Mutational analysis of a nanobody designed against a WD repeat-containing protein 54 beta-propeller domain

The starting design was a 112-residue nanobody (VHH) that lay across strands and neighbouring loops of its target, using its framework as well as all three complementarity-determining regions (CDRs). The target was the WD repeat-containing protein 54 beta-propeller domain-containing protein of Hemiselmis andersenii, possibly represented here by a single domain. All structures and effects on binding described here came from structure prediction, not from experiment.

Target sequence: MRAPGECITAVRLRANLCIASTVLGKIFIFNVDSRAIIADIQAHARACAAIAIHPLNLVIASVSEDTHWVVWNLDRVEKQEIEAIASGTVKDKMLCGVSFTGERGKDLHLAAFDSEYIFHLEGDPVPG

Starting nanobody sequence: EVQLVESGGGLVQAGGSLRLSCVASGIDSSKHAMAWYRQPPGNERDWVATITRRGTSYADSVKGRFTVSRDNAKNTLYLQMNSLEPEDTATYYCWDYNKQIWGQGTLVTVSS

Here is the predicted structure of the unmutated complex.
Amino acid sequence: MRAPGECITAVRLRANLCIASTVLGKIFIFNVDSRAIIADIQAHARACAAIAIHPLNLVIASVSEDTHWVVWNLDRVEKQEIEAIASGTVKDKMLCGVSFTGERGKDLHLAAFDSEYIFHLEGDPVPG
Amino acid sequence: EVQLVESGGGLVQAGGSLRLSCVASGIDSSKHAMAWYRQPPGNERDWVATITRRGTSYADSVKGRFTVSRDNAKNTLYLQMNSLEPEDTATYYCWDYNKQIWGQGTLVTVSS
Repeated sequence: MRAPGECITAVRLRANLCIASTVLGKIFIFNVDSRAIIADIQAHARACAAIAIHPLNLVIASVSEDTHWVVWNLDRVEKQEIEAIASGTVKDKMLCGVSFTGERGKDLHLAAFDSEYIFHLEGDPVPG
Repeated sequence: EVQLVESGGGLVQAGGSLRLSCVASGIDSSKHAMAWYRQPPGNERDWVATITRRGTSYADSVKGRFTVSRDNAKNTLYLQMNSLEPEDTATYYCWDYNKQIWGQGTLVTVSS
């Protein structure tokens, strides 16, 4: 996958899509079959440190050093439609890791820079 | 053509309040995730607040002082800013996550 001139912070794969985050807070979605970038998402004001893909849906979570996390529905990304469906923050924590966890991927676990704790977000940030 | 137009910025003394507006045209923004960002002079854009269908979220530096809301009838996003501090001085931008577009910005200056 060719980066669009920005430093890549994370890469994840689902089927024929490559999803990459950058130090400038962007998320690029690349279709490996067509070899085209199909989405260029300005997700965060600071580095997007990590992304996770939902185990059951074409949904991702992104986290940033600005303490902000966002959950994205990419169901219609091939049609140039994206949706941010939930967001939040972990007070005073620069986030550096994220994972969907729990039954059917209903929870998020978040890691922060210089924290000895993993933050657990209960409740379904992704409907369905 | 989709446009976002911010207004309501100005000069205010520390401790004061302002209400910013962002009028969307060309779309029904009431179902979109929307956000306020700000760019302090000489610095990068920072996230301030986000509203989604699921609720609202705020940066730590503004939590408890700022409130994001929207008026579906006017297709308008608001940012109520209370207890303003000089550190809140910035150009404030409205952002539509779904359309990936910015407004032009409105300048807020907080004097001490």

Numbering is sequential along each chain, not by an antibody scheme, and residues belong to the nanobody unless marked as the target's. In CDR1, Ala33 rested on target Ala84. In CDR2, Thr52 lay against target Ile85 and Ala86, Arg53 formed a salt bridge with target Glu83, and Arg54 and Ser57 supplied hydrogen bonds. In CDR3, Trp95 met target Gln42, and Tyr97 covered target Trp72 and Ala84. From the framework, Asp46 paired with target Arg46, and Trp47 sat against target His68 and Thr89. Each mutant was made from, and compared with, the best design so far, termed the reference.

The first mutant combined p.Arg54His, p.Ser57Gly and p.Tyr58Leu in CDR2 and was a far poorer predicted binder. Arg54 had hydrogen-bonded to the backbone of target Asp124 and Pro125, and Ser57 to target Ser87, while Tyr58 only grazed target Thr89. The mutant could not be placed reliably on the target. Loss of those bonds was a plausible cause, but the three mutations were not separated.

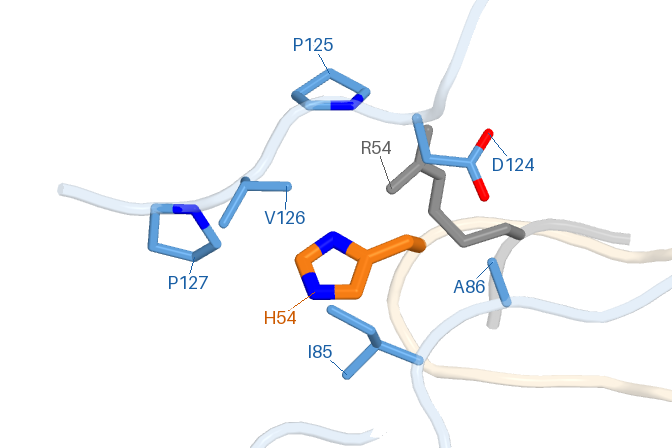
Close-up of p.Arg54His, with the old side chain in gray, the new one in orange and target residues, including Asp124 and Pro125, in blue. Dashes in these pictures mark polar contacts in a single prediction; some don't hold up in repeat predictions, and the text doesn't count them.

On its own, p.Arg53Ala was predicted to diminish binding sharply. Alanine could not replace the salt bridge to target Glu83, and no dependable complex emerged, suggesting that the long, positive side chain helped anchor CDR2.

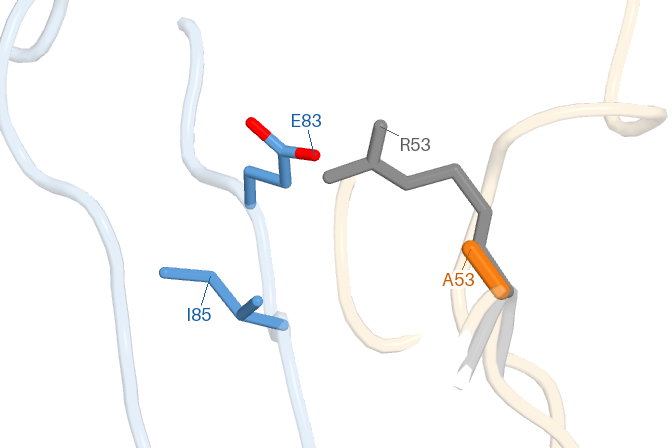
The p.Arg53Ala mutation beside target Glu83 and Ile85.

The CDR1 mutation p.Ala33Gly was predicted to boost binding. Glycine kept little of alanine's contact with target Ala84, but neighbouring His32 gained a backbone-to-backbone hydrogen bond with that residue and settled against target Glu83. Thr52 also came to rest on target Ala84. Removing the methyl group probably let the loop approach the target strand more closely. This mutant became the reference.

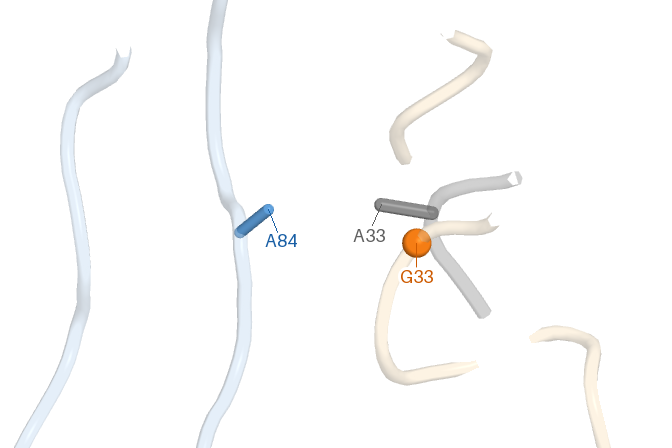
The p.Ala33Gly mutation beside target Ala84.

Together, p.Lys31Pro, p.Arg54Gln and p.Tyr58Trp left predicted binding about the same. Positions 31 and 58 remained marginal to target Glu83 and Thr89, respectively. Arg54 had lain against target Ile85, Ala86 and Pro125; the shorter glutamine kept only the Ala86 contact and the bond to the Pro125 backbone. In the framework, Tyr37 gained a hydrogen bond to the backbone of target Ala43, while Lys63 lost one to target Thr89. Gains and losses may have balanced, and the reference was retained.

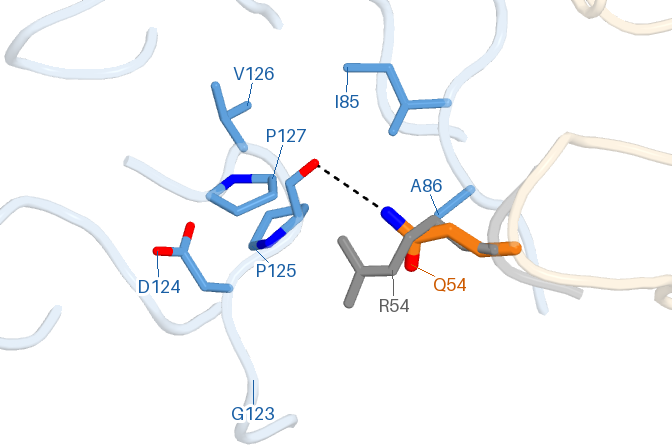
The p.Arg54Gln site with target Ile85, Ala86, Asp124 and Pro125.

In CDR3, p.Asn98Gln gave a much poorer predicted binder. Asn98 had both contacted target Ile82 and hydrogen-bonded to its backbone. Glutamine preserved the contact without the bond, and the backbone link between His32 and target Ala84 also disappeared. The extra methylene probably carried the amide out of bonding position.

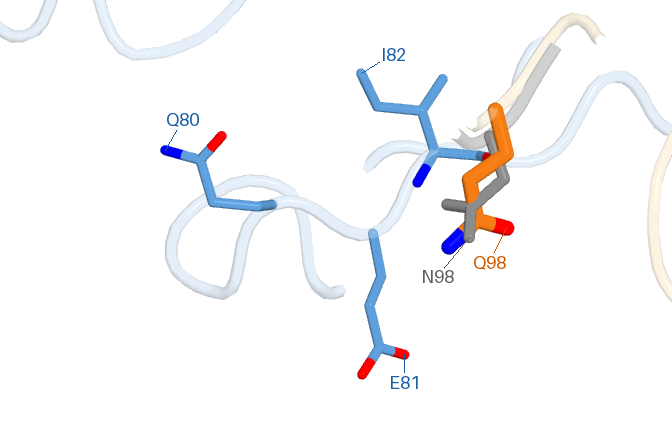
View of p.Asn98Gln with target Gln80, Glu81 and Ile82.

The combination of p.Thr52Val, p.Tyr58Arg and p.Tyr97Phe was predicted to diminish binding. Val52 covered the same target residues as threonine but, lacking a hydroxyl, lost the hydrogen bond to the backbone of target Ile85. Phe97 still lay on target Trp72 and Ala84, and Arg58 stayed peripheral. His32 lost its hold on target Glu83 and Ala84, and Arg54 its contact with target Ile85. The contacts pointed toward position 52, although no mutant isolated it.

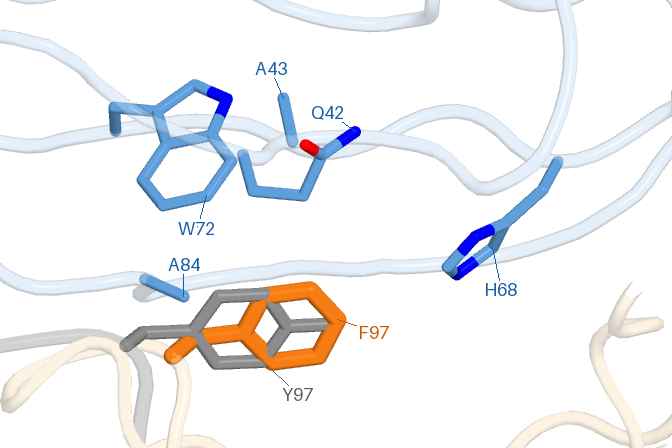
The p.Tyr97Phe site with target residues including Trp72 and Ala84.

A mutant carrying p.Gly33Ser, p.Ser57Asn and p.Lys99Asn was a far poorer predicted binder, with no reliable placement on the target. Ser57 had bonded to target Ser87 and lain against target Gly88, whereas Lys99 had no consistent partner. Crowding by the larger residues at 33 or 57 was one possible explanation.

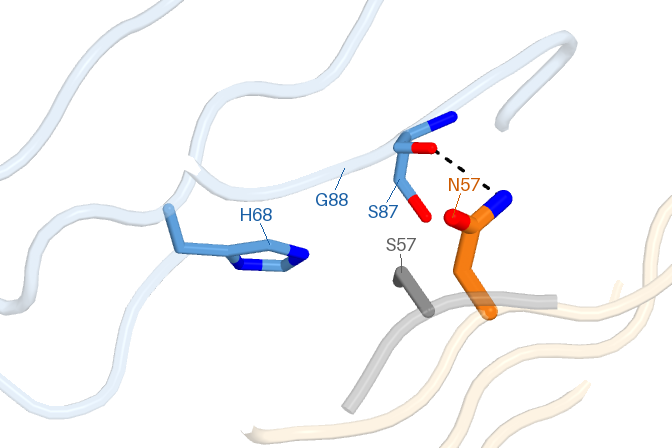
View of p.Ser57Asn with target His68, Ser87 and Gly88.

Predicted binding was greatly diminished by p.Asn98Ala. Alanine only brushed target Gln80 and Ile82 and made no bond to the latter's backbone, while His32 disengaged from target Glu83 and Ala84. Taken with the glutamine result, this suggested that the site needed both an amide and the particular reach of asparagine.

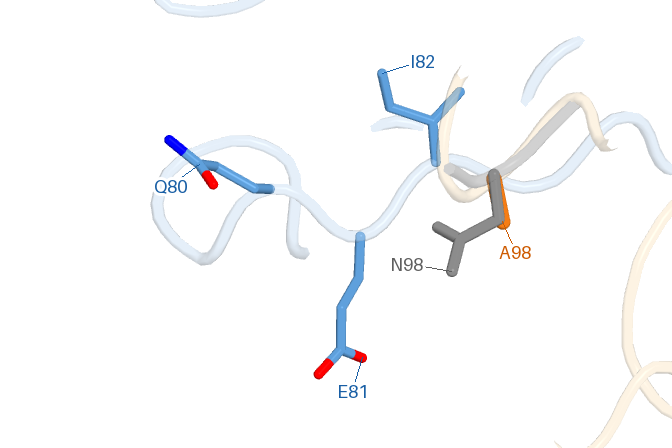
The p.Asn98Ala mutation beside target Gln80, Glu81 and Ile82.

Introducing p.Gly33Phe, p.Arg54Asn and p.Asn98Leu produced a much poorer predicted binder, whose position on the target was uncertain. The mutations put a ring where removing a methyl had helped, shortened the side chain that reached target Asp124 and Pro125, and removed the amide that bonded to target Ile82. Any of these could have contributed.

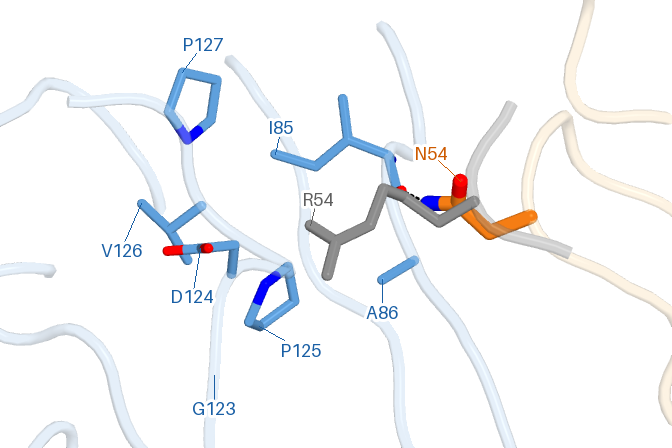
The p.Arg54Asn site with target Ile85, Ala86, Asp124 and Pro125.

The single mutation p.Arg53Tyr was predicted to diminish binding strongly. Tyrosine lay against target Glu83 and Ile85, but the salt bridge was gone, as was the contact between His32 and target Glu83. Since neither a small nor a bulky neutral residue could stand in for arginine, its charge appeared to matter.

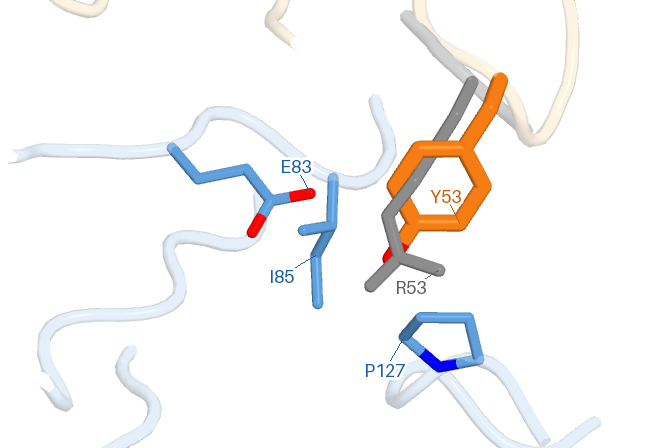
View of p.Arg53Tyr with target Glu83, Ile85 and Pro127.

With p.Thr50Gln, p.Arg54Leu and p.Ser57Asn, all in CDR2, the nanobody was a far poorer predicted binder. No trustworthy complex was obtained, so the cause remained open. Leucine could not reproduce arginine's side-chain hydrogen bonds, and the other two mutations both added bulk near target Ser87.

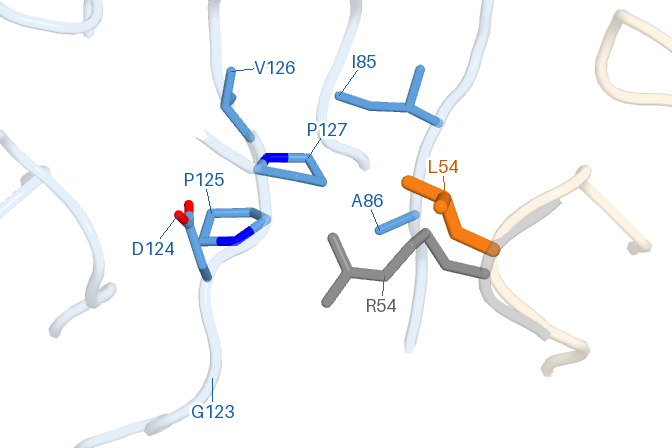
The p.Arg54Leu site, overlaid on the reference pose, with target Ile85, Ala86, Asp124 and Pro125.

The set p.Gly33Ser, p.Gly55Phe and p.Ser57Asn was predicted to diminish binding severely and yielded no well-defined complex. Gly55 had made no persistent target contact, though replacing a glycine can restrict a loop's shape. The mutations at 33 and 57 had appeared together earlier with the same outcome, so the phenylalanine need not have been responsible.

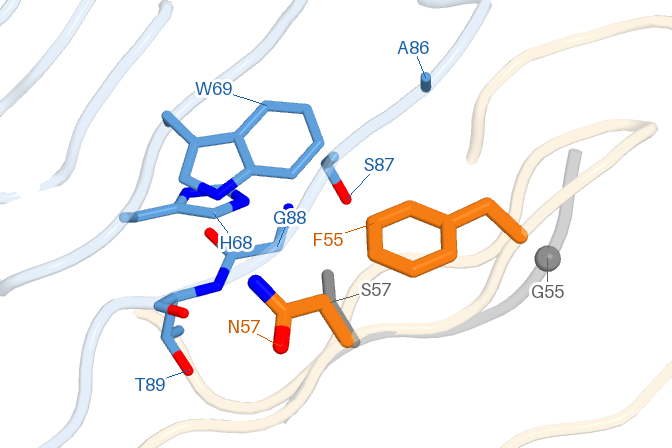
The p.Ser57Asn and p.Gly55Phe sites, overlaid on the reference pose, with target His68, Ala86, Ser87 and Gly88.

Alone, p.Thr50His made a much poorer predicted binder. Thr50 had only skimmed target His68 and Ser87, yet the mutant could not be positioned with confidence. The sparse contacts did not explain this, although there may have been too little room for an imidazole ring.

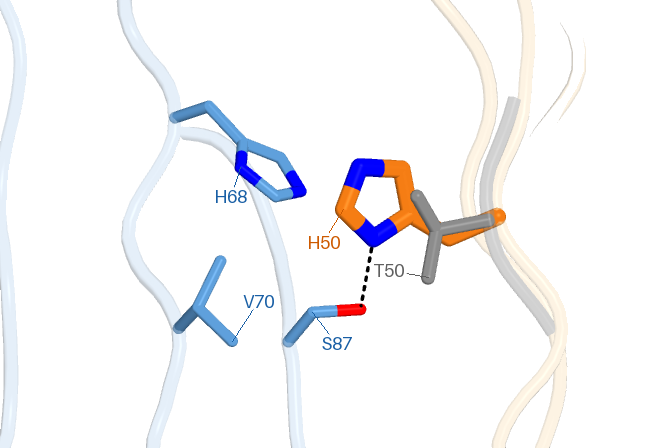
The p.Thr50His mutation beside target His68, Val70 and Ser87.

Predicted binding was essentially unchanged by p.Arg54Lys. Lysine still lay along target Ile85 and Ala86 and bonded to the backbone of target Asp124, but no longer engaged target Pro125. That interaction therefore seemed dispensable. The reference kept Arg54.

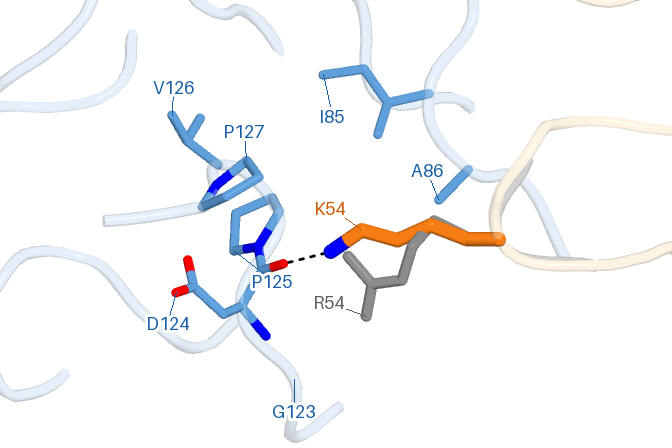
View of p.Arg54Lys with target Ile85, Ala86, Asp124 and Pro125.

Combining p.Arg54Lys with p.Tyr58Ile and p.Trp95Tyr was predicted to boost binding greatly. In CDR3, Tyr95 kept tryptophan's contact with target Gln42 and added a hydrogen bond to its backbone, while Lys99 gained one to the backbone of target Gln80. Lys54 made the same contacts as when it had been neutral alone, and Ile58 scarcely reached target Thr89. A ring bearing a hydroxyl at 95 was thus the likeliest source of the gain, though its effect was not isolated. This mutant, which retained Gly33, became the reference.

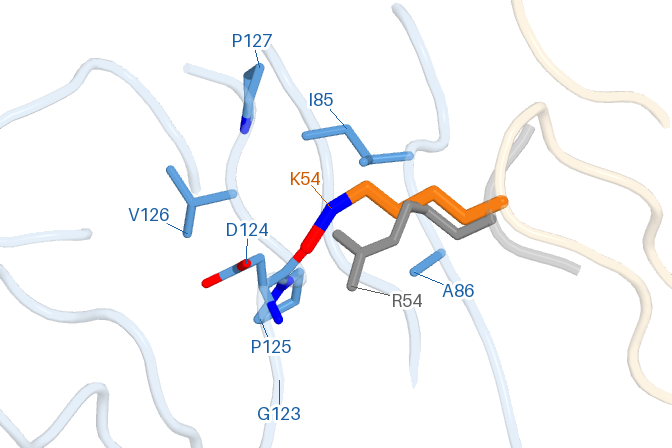
The p.Arg54Lys site with target Ile85, Ala86, Asp124 and Pro125.

The mutant with p.Lys31Pro, p.Lys54Arg and p.Tyr95Phe was a far poorer predicted binder. Phe95 still touched target Gln42 but made no bond to its backbone. Tyr37 lost its own bond to that backbone, although Gln100 gained one. The bond from His32 to target Ala84 and the packing of Ser57 against target Ser87 also vanished. Pro31 remained marginal, and Arg54 regained contact with target Pro125. Because proline at 31 and either basic residue at 54 had been tolerated before, the missing hydroxyl was the most plausible cause.

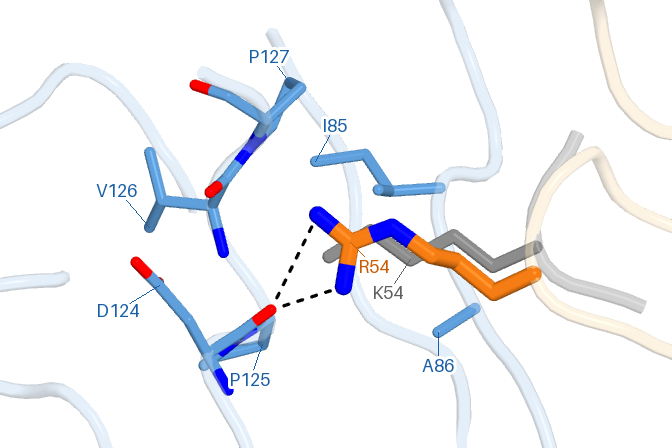
The p.Lys54Arg mutation beside target Ile85, Ala86, Asp124 and Pro125.

By itself, p.Tyr95Thr was predicted to diminish binding drastically, leaving no credible bound arrangement. Threonine has a hydroxyl but was probably too short to reach the backbone of target Gln42 or to replace the ring's packing.

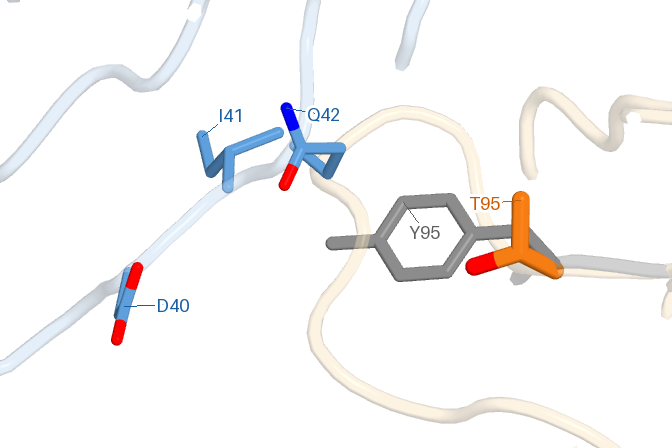
The p.Tyr95Thr site, overlaid on the reference pose, with target Asp40, Ile41 and Gln42.

Jointly, p.Arg53Gly, p.Asn98Tyr and p.Gln100Asn gave a much poorer predicted binder that could not be placed reliably. Gln100 had lain along target Ala39, Asp40 and Ile41 and bonded to the backbone of target Asp40. Shortening it may have hurt, but the mutant also lacked the partners of target Glu83 and Ile82, each already costly to replace alone.

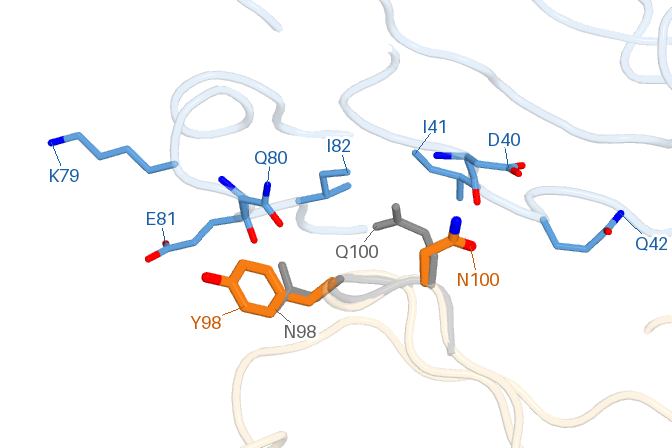
The p.Gln100Asn and p.Asn98Tyr sites, overlaid on the reference pose, with target Asp40, Ile41, Gln80 and Ile82.

The best design overall carried p.Ala33Gly, p.Arg54Lys, p.Tyr58Ile and p.Trp95Tyr. It was a far better predicted binder than the starting nanobody, and its interface was modelled with confidence.

Final nanobody sequence: EVQLVESGGGLVQAGGSLRLSCVASGIDSSKHGMAWYRQPPGNERDWVATITRKGTSIADSVKGRFTVSRDNAKNTLYLQMNSLEPEDTATYYCYDYNKQIWGQGTLVTVSS

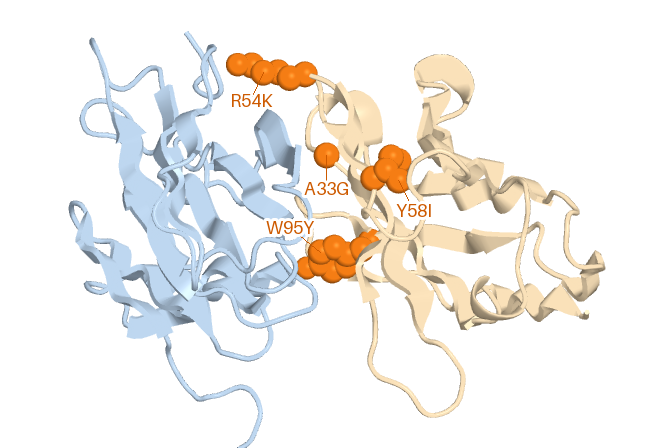
The whole final complex, with the target in pale blue, the nanobody in pale orange and side chains that differ from the start as orange spheres.

Overall, the predictions favored a binder that hydrogen-bonded to the target's exposed backbone. The preferred residues were tyrosine at 95 for target Gln42, asparagine at 98 for target Ile82 and, less certainly, threonine at 52 for target Ile85. Glycine at 33 appeared to let the His32 backbone pair with target Ala84, and arginine at 53 supplied the charge opposite target Glu83. Aromatic packing by Trp47 and Tyr97, the contacts of Gln100, and salt bridges from Glu44 and Asp46 to target Arg46 also supported the modelled interface, though none was tested alone.

Position 54 accepted the long polar side chains of arginine, lysine and, in one combination, glutamine, while peripheral positions 31 and 58 seemed permissive. The predictions disfavored neutral residues at 53, a longer or shorter side chain at 98, histidine at 50, and loss of the tyrosine ring or, probably, its hydroxyl at 95. They also supported keeping Gly33 and Ser57, although the poorer mutants that replaced them always carried other mutations too.